Side-chain requirements of a minibinder against a bacterial DUF3558 domain-containing protein

A site that mixes nonpolar and charged groups poses two problems at once: a binder must shield the nonpolar surface from water, and it must compensate any polar groups buried in the process. The site studied here, on a bacterial DUF3558 domain-containing protein, was of this kind, with aromatic and aliphatic side chains lying among acidic and basic ones across strands, loops and helices.

The target sequence was: MLAILVVALFSATAHWSHAAENGKGCDLVTKEEVEKITGERIDKVEVQSGYGNCLYHRNVNIFGQRVQAPLVTVGYTKSDVQARWNYWNSRPDKEVVHGLGDGAVWSPGDAFLVCRIKGGLLMISVWGSDEKTKKKRIAVSLAKIAVPRVRP

The starting minibinder, of 92 residues, was: SAEARAVLRALLTVLEGSPATYRRLRREVRRALADLFPAVPDEVIDEAMARFDRISEGEVGEEGKREIREILRELAEVNRRAAERKGFSFDA

Structure prediction before any mutation:
């Protein structure tokens, strides 16, 4: 039980065999841009392969323990684009985001933005307990920075 | 990590402890859950808190301890599934 819960806390850890084949989400927004938009200090930036994910971690203080927790994830992938788009675009809770890339949807329930751009998907998640409206604003603001930086 | 295990142990100590301790630290418990399970929606965290509130209306016995641990296991699974849907793996 404890081992399972500890793994869930560090759920950002991943293993990939194809990291070089995907774009890098860390090239799309800087740590400083994430800090400005979220109002949170970012204490670690972690590159995850497979989906081009970049995790922006903050230190949080829980019962006197300093723990790294993910705040924002930014990724770009050309893998399984149509299947991923269909999944998020068919969600009952989806909100269409106009004027962003070649089409974008937000899921309030998962705090997740998916944006079509340059034949792939820009994917942004906002973690933690902030209000859903604030999370959407953060994700959209980050996407507006990231979209013009995506290369074919 | 040692820090994450320490947090989890502290969380269990509070949840499985006296009702007075739980009520005093309720806000910290909620904050810890949200930080330990960052992909879990607020509604699900609040539902878990309501269940912990009910368990802590009286002294926590062995059945209450099992229920607490099951609730935490449920939260961990919700967190894992949400991350996976977003292309993010906990175990990979």
């Amino acid at each position: 039980m404890l081992a399972i819960l500890v793994v869930a806390l560090f759920s950002a850890t991943a293993h990939w065999s194809h990291a070089a084949e995907n774009g890098k989400g860390c090239d799309l927004v800087t740590k400083e841009e994430v800090e400005k938009i979220t109002g949170e200090r970012i204490d670690k930036v972690e590159v995850q392969s497979g989906y081009g994910n970049c995790l922006y971690h903050r230190n949080v203080n829980i019962f006197g323990q300093r723990v790294q927790a993910p705040l924002v994830t930014v990724g770009y992938t050309k893998s399984d684009v149509q299947a991923r788009w269909n999944y998020w675009n068919s969600r009952p809770d989806k909100e269409v985001v106009h004027g962003l890339g070649d089409g974008a949807v937000w899921s309030p329930g998962d705090a997740f933005l998916v944006c079509r751009i340059k034949g792939g998907l820009l994917m942004i998640s906002v973690w933690g307990s902030d209000e859903k409206t604030k999370k959407k604003r953060i994700a959209v603001s980050l996407a507006k920075i990231a979209v013009p930086r995506v290369r074919p | 990590s040692a820090e994450a295990r320490a947090v989890l142990r502290a969380l269990l100590t509070v949840l499985e402890g006296s009702p007075a301790t739980y009520r005093r630290l309720r806000r910290e418990v909620r904050r810890a859950l949200a930080d330990l399970f960052p992909a879990v929606p607020d509604e699900v965290i609040d539902e878990a808190m309501a269940r912990f509130d009910r368990i802590s209306e009286g002294e926590v016995g062995e059945e209450g301890k099992r229920e607490i641990r099951e609730i935490l296991r449920e939260l961990a699974e919700v967190n894992r599934r949400a991350a996976e849907r977003k292309g993010f793996s906990f175990d990979a």

All structures and binding outcomes were computed, and none was tested by experiment. Each candidate was made from, and compared with, the best design so far, called the reference. Residues belong to the binder unless identified as the target's.

1. Against the reference, V29M in helix 2 likely tied on binding. Valine had only grazed target F63, whereas the longer methionine rested against the ring. A32 lost its own contact with that ring and D35 left target I62, which may have offset the gain. The edit was not kept.

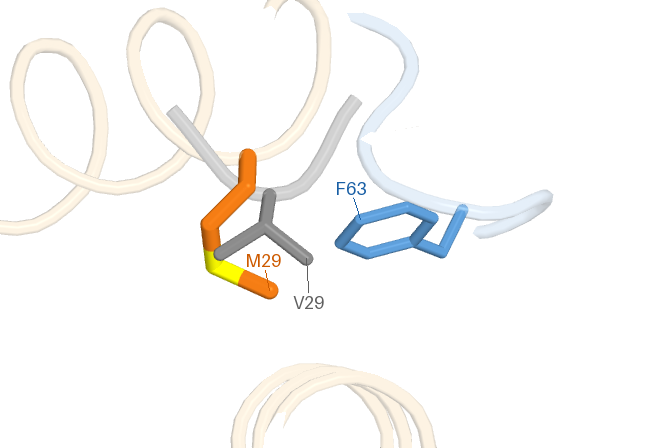
V29M beside target F63, with the old side chain in gray, the new one in orange and the target in blue. The close-ups each come from a single predicted structure, whose polar contacts are dashed; some don't hold up in repeat predictions, and the text doesn't count them.

2. Per the model, F37V, in the loop after helix 2, probably did not alter affinity. Neither side chain made lasting contact with the target, and the reference stood.

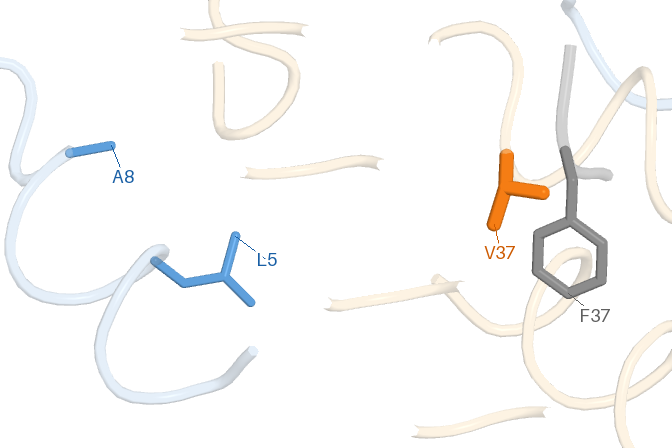
F37V with target L5 and A8.

3. The model indicated that A6G in helix 1 left the interface about as strong. Alanine had lain against target Q65, and glycine instead formed a hydrogen bond to it through its backbone, apparently an even exchange. Alanine was retained.

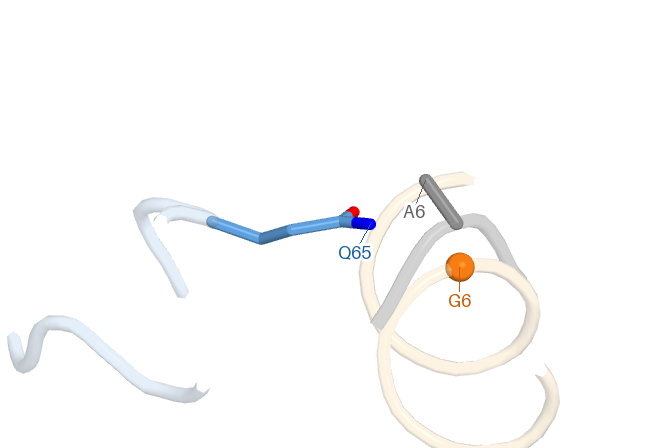
A6G with target Q65.

4. The paired loop edits P38L and F88A likely lost to the reference on binding. Leucine preserved the proline's contacts with target P70 and W127, but alanine gave up the phenylalanine's contacts with target Q48 and W127. Elsewhere, E3 reached target V67. Lost packing at position 88 was a plausible cause, although removing the rigid proline could also have mattered. Both edits were discarded.

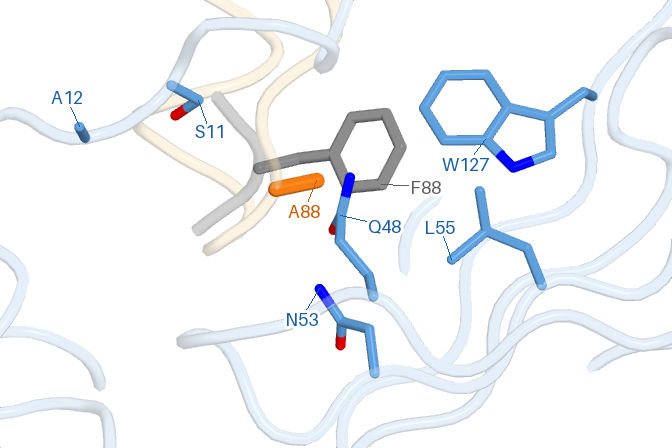
F88A with target Q48, N53, L55 and W127.

5. F88H was predicted to leave affinity essentially unchanged. Histidine lost target Q48 but still lay against target W127, suggesting that a smaller, more polar ring sufficed. The reference was unchanged.

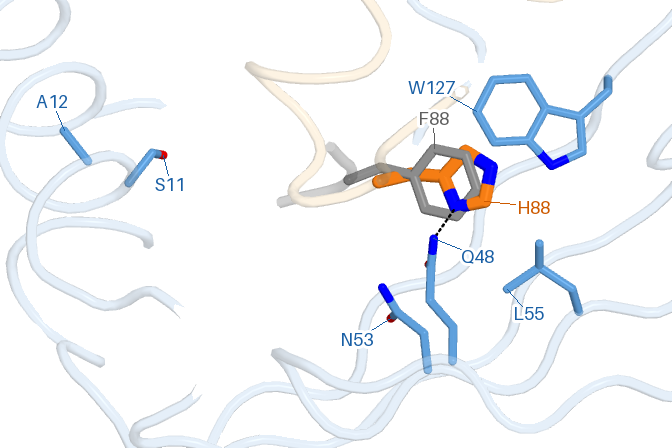
F88H with target Q48, N53, L55 and W127.

6. In the model, A6Y neither strengthened nor weakened the interface. Tyrosine met target Q65, as alanine had, and was not adopted. Taken with A6G, this suggested that size mattered little here.

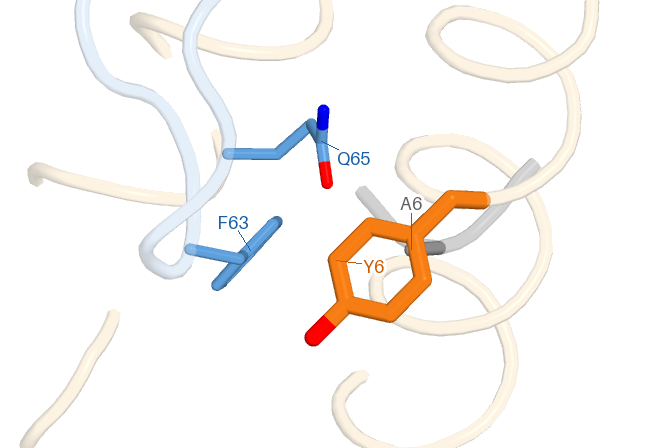
A6Y with target F63 and Q65.

7. E28D in helix 2 likely matched the reference on binding. The shorter acid kept both the charge and the contact with target F63, and glutamate stayed in place.

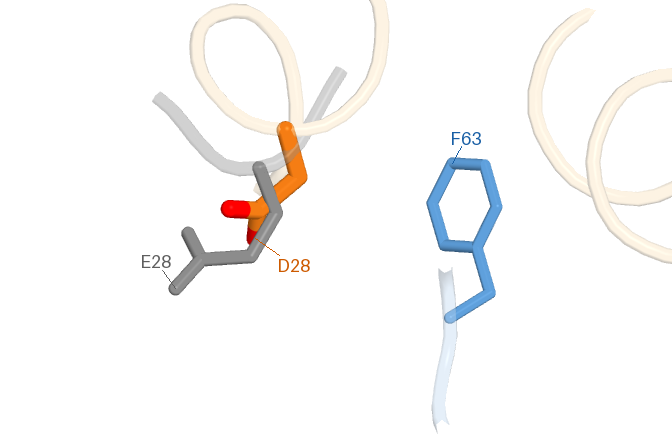
E28D with target F63.

8. Per the model, A4K in helix 1 together with D42N in helix 3 probably raised affinity. Lysine brushed target V67 and Q68, where alanine had made no stable contact. Aspartate had simply rested against target S129, whereas asparagine formed a hydrogen bond to its backbone. An amide can donate hydrogen bonds as a carboxylate cannot, which may explain the gain, but neither edit was tested alone. Both entered the new reference.

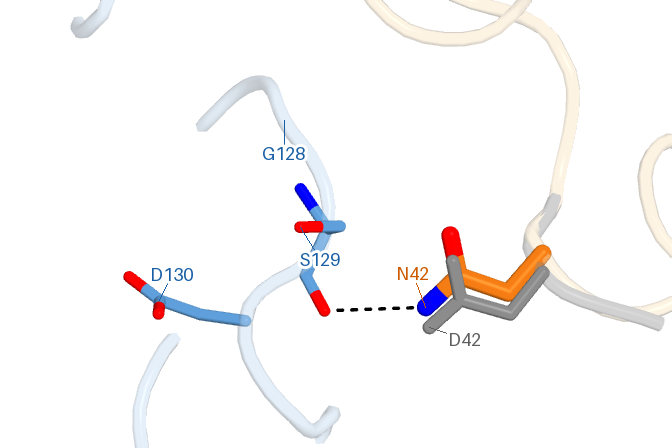
D42N with target G128, S129 and D130.

9. The model indicated that A32L in helix 2, with G87F just after helix 4, greatly weakened the interface. Leucine touched target I62 as well as the F63 that alanine had met. Phenylalanine lost the glycine's backbone hydrogen bond to target N53 and only skimmed target Q48, N53 and R84. The binder shifted, parting V7 from target I62 and L11 from target F63, while gaining contacts with target V67 and S129. Added bulk at either position could have displaced it, and both edits were dropped.

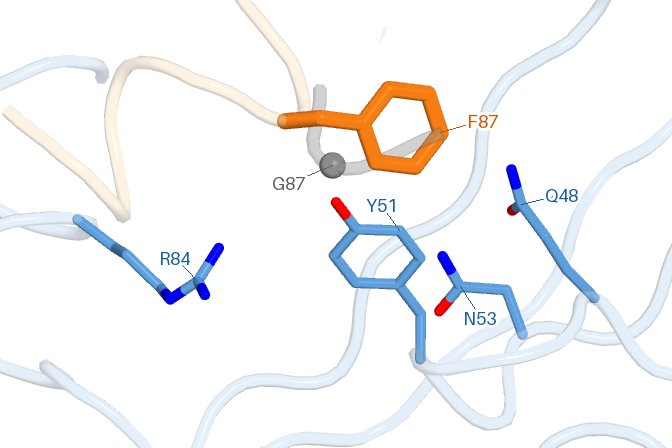
G87F with target Q48, Y51, N53 and R84.

10. Against the reference, E28N likely tied on binding and was set aside. Asparagine, like glutamate, lay against target F63, so the charge seemed dispensable. L8, R9 and L72 lost contacts with target L2 or L5 at no evident cost.

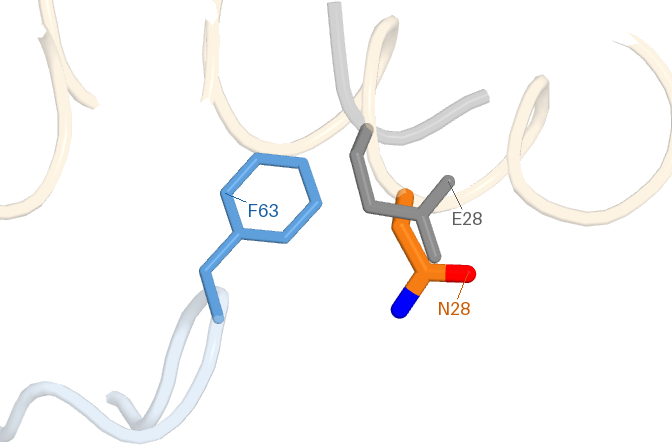
E28N with target F63.

11. D91A, in the C-terminal tail, probably did not alter the computed affinity. Neither residue engaged the target consistently, and aspartate was retained. L8 and R9 lost contacts near the target's N-terminus, with no obvious link to the edit.

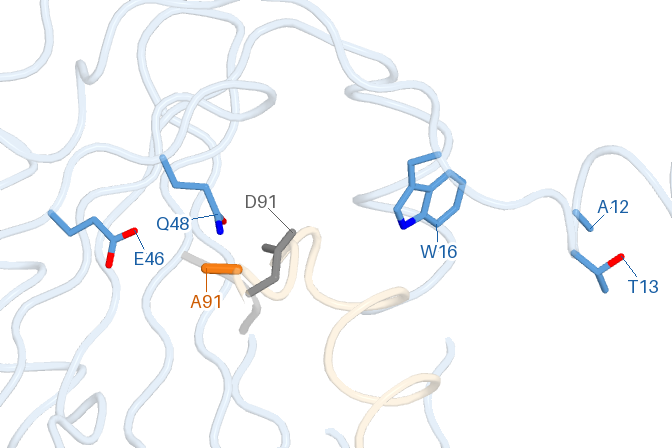
D91A with target A12, T13, W16, E46 and Q48.

12. K86M in helix 4 weakened the modelled interface. Lysine had lain against target W88, F112 and W127 while forming hydrogen bonds to target S125 and the backbone of target D110. Methionine kept the aromatic contacts and touched target D110, but made neither bond. Contacts near the target's N-terminus also lapsed, as they had in neutral candidates, so the missing ammonium group was the likelier cause. Lysine was kept.

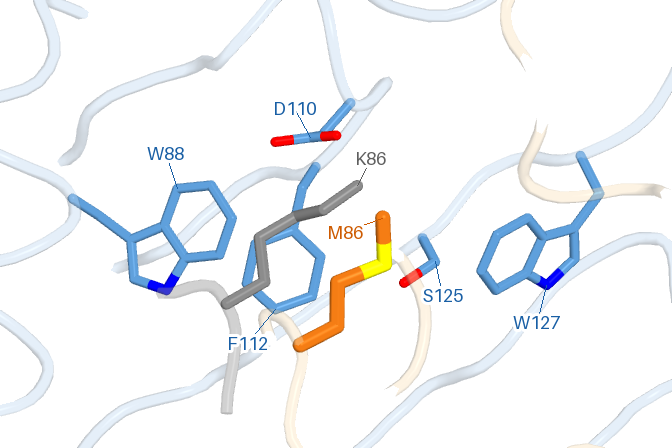
K86M with target W88, D110, F112, S125 and W127.

13. R5N in helix 1 likely drew level with the reference on binding. Arginine had no persistent target contact in this reference, and asparagine added none. The edit was not carried forward.

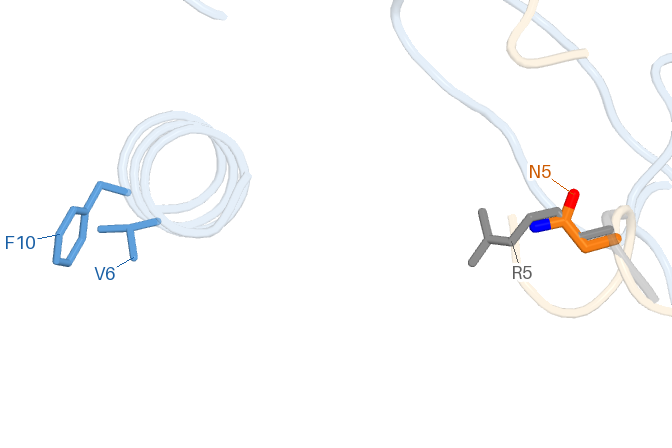
R5N with target V6 and F10.

14. Per the model, D91V probably left affinity where it was. Valine, like aspartate and alanine, found no regular partner on the target, and the reference stood.

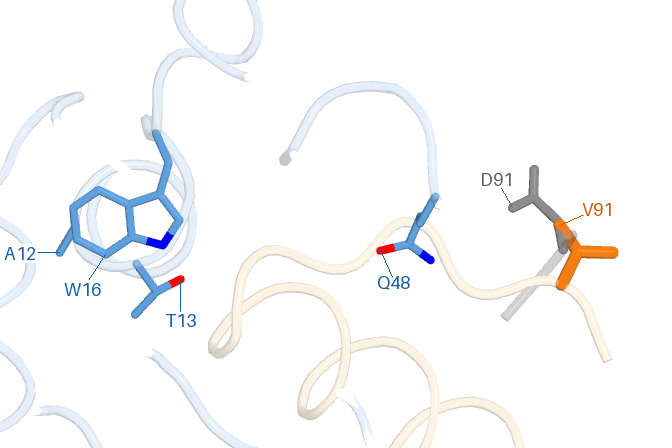
D91V with target A12, T13, W16 and Q48.

15. The model indicated that R9D in helix 1 preserved the strength of the interface. The arginine's contact with target L2 disappeared, as did those of L8 and L72 with the same N-terminal segment, while D35 reached target V60. That segment again appeared to contribute little. Arginine was retained.

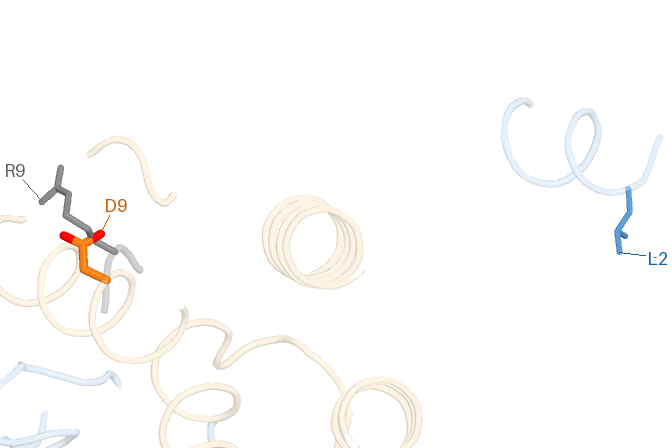
R9D with target L2.

16. Against the reference, F88V likely won on binding. Phenylalanine had contacted target T73 and W127 in this background, and valine kept both. The binder shifted, however: P38 formed a backbone-to-backbone hydrogen bond with target G128, the R85 backbone bonded to target R84, and D35 met target V60, while L8 and R9 left the target's N-terminus. A compact, branched side chain may have allowed a better fit than either ring while keeping the packing that alanine had lost. This candidate became the reference.

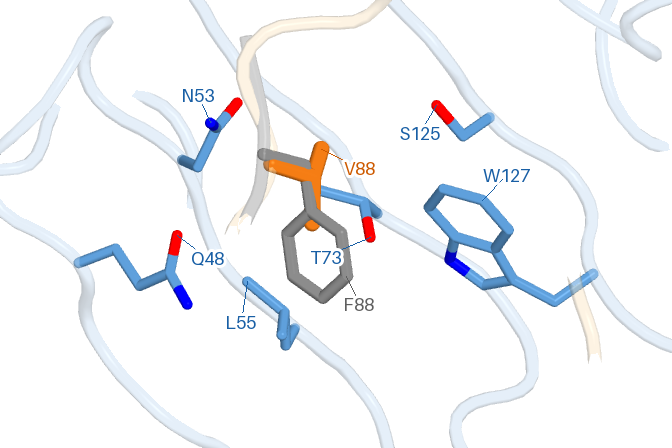
F88V with target L55, T73 and W127 among the residues drawn.

17. E28Y combined with N42Q was predicted to lower affinity. Tyrosine scarcely reached target F63, on which glutamate had rested. Glutamine still touched target S129 but lost the hydrogen bond to its backbone, perhaps because an extra methylene misplaced the amide. Either loss could have been responsible, and neither edit was kept.

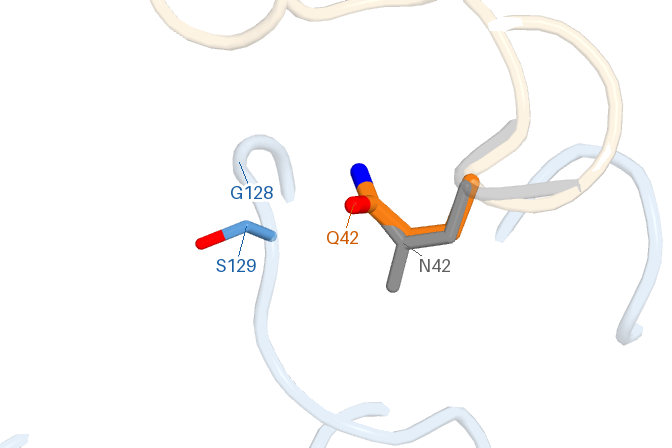
N42Q with target G128 and S129, the old binder superimposed on the new pose.

18. The model indicated that D35A in helix 2 strengthened the interface. Aspartate had formed a salt bridge with target R58 and lain against target V60 and I62, of which alanine only grazed the last. P38 also lost its bond to target G128. In exchange, E28 reached target I62, and E28 and R31 formed hydrogen bonds to the backbones of target F63 and N61, respectively. Removing a charge beside nonpolar residues may have let the helix settle in a way that outweighed the salt bridge. The edit was kept.

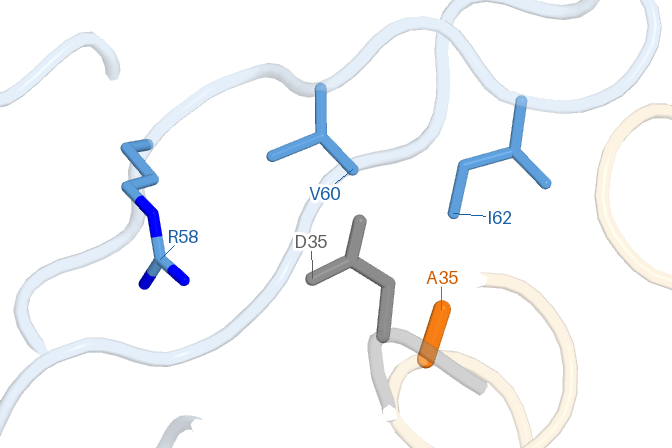
D35A with target R58, V60 and I62.

The best design overall carried A4K, D35A, D42N and F88V. Its interface was modelled with confidence, and it was predicted to bind far better than the start.

Its sequence was: SAEKRAVLRALLTVLEGSPATYRRLRREVRRALAALFPAVPNEVIDEAMARFDRISEGEVGEEGKREIREILRELAEVNRRAAERKGVSFDA

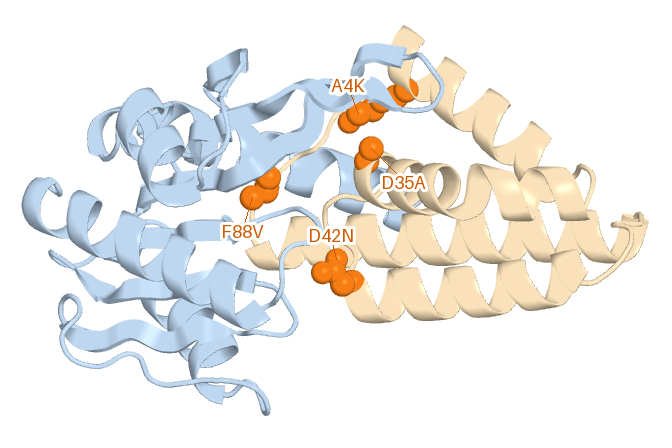
The final complex, with the target in pale blue, the binder in pale orange and the side chains that differ from the start as orange spheres.

Taken together, the predictions favored a binder that engaged three regions of this target. The first, target I62 and F63, was covered by the nonpolar V7, A10, L11, V14 and A32, while E28 and R31 bonded to the neighbouring target backbone. Alanine was preferred to aspartate at position 35, even at the cost of a salt bridge.

At the second, the aromatic group of target W88, F112 and W127, the predictions favored lysine at position 86, apparently for its combination of a long hydrocarbon chain and a hydrogen-bonding tip. Valine was preferred to phenylalanine at position 88, while R85 paired with target D110 and the G87 backbone bonded to target N53. At the third, around target S129, the preferred designs had an asparagine at position 42 that bonded to the backbone, although its contribution was never separated from that of K4. Nearby, E43 paired with target K132.

The predictions argued against a purely nonpolar residue at position 86. On the evidence of paired edits only, they also disfavored added bulk at 32 and 87, leucine at 38 with alanine at 88, and tyrosine at 28 with glutamine at 42. The edits tried at positions 5, 6, 9, 29, 37 and 91 made little predicted difference, and contact with the target's N-terminus appeared dispensable.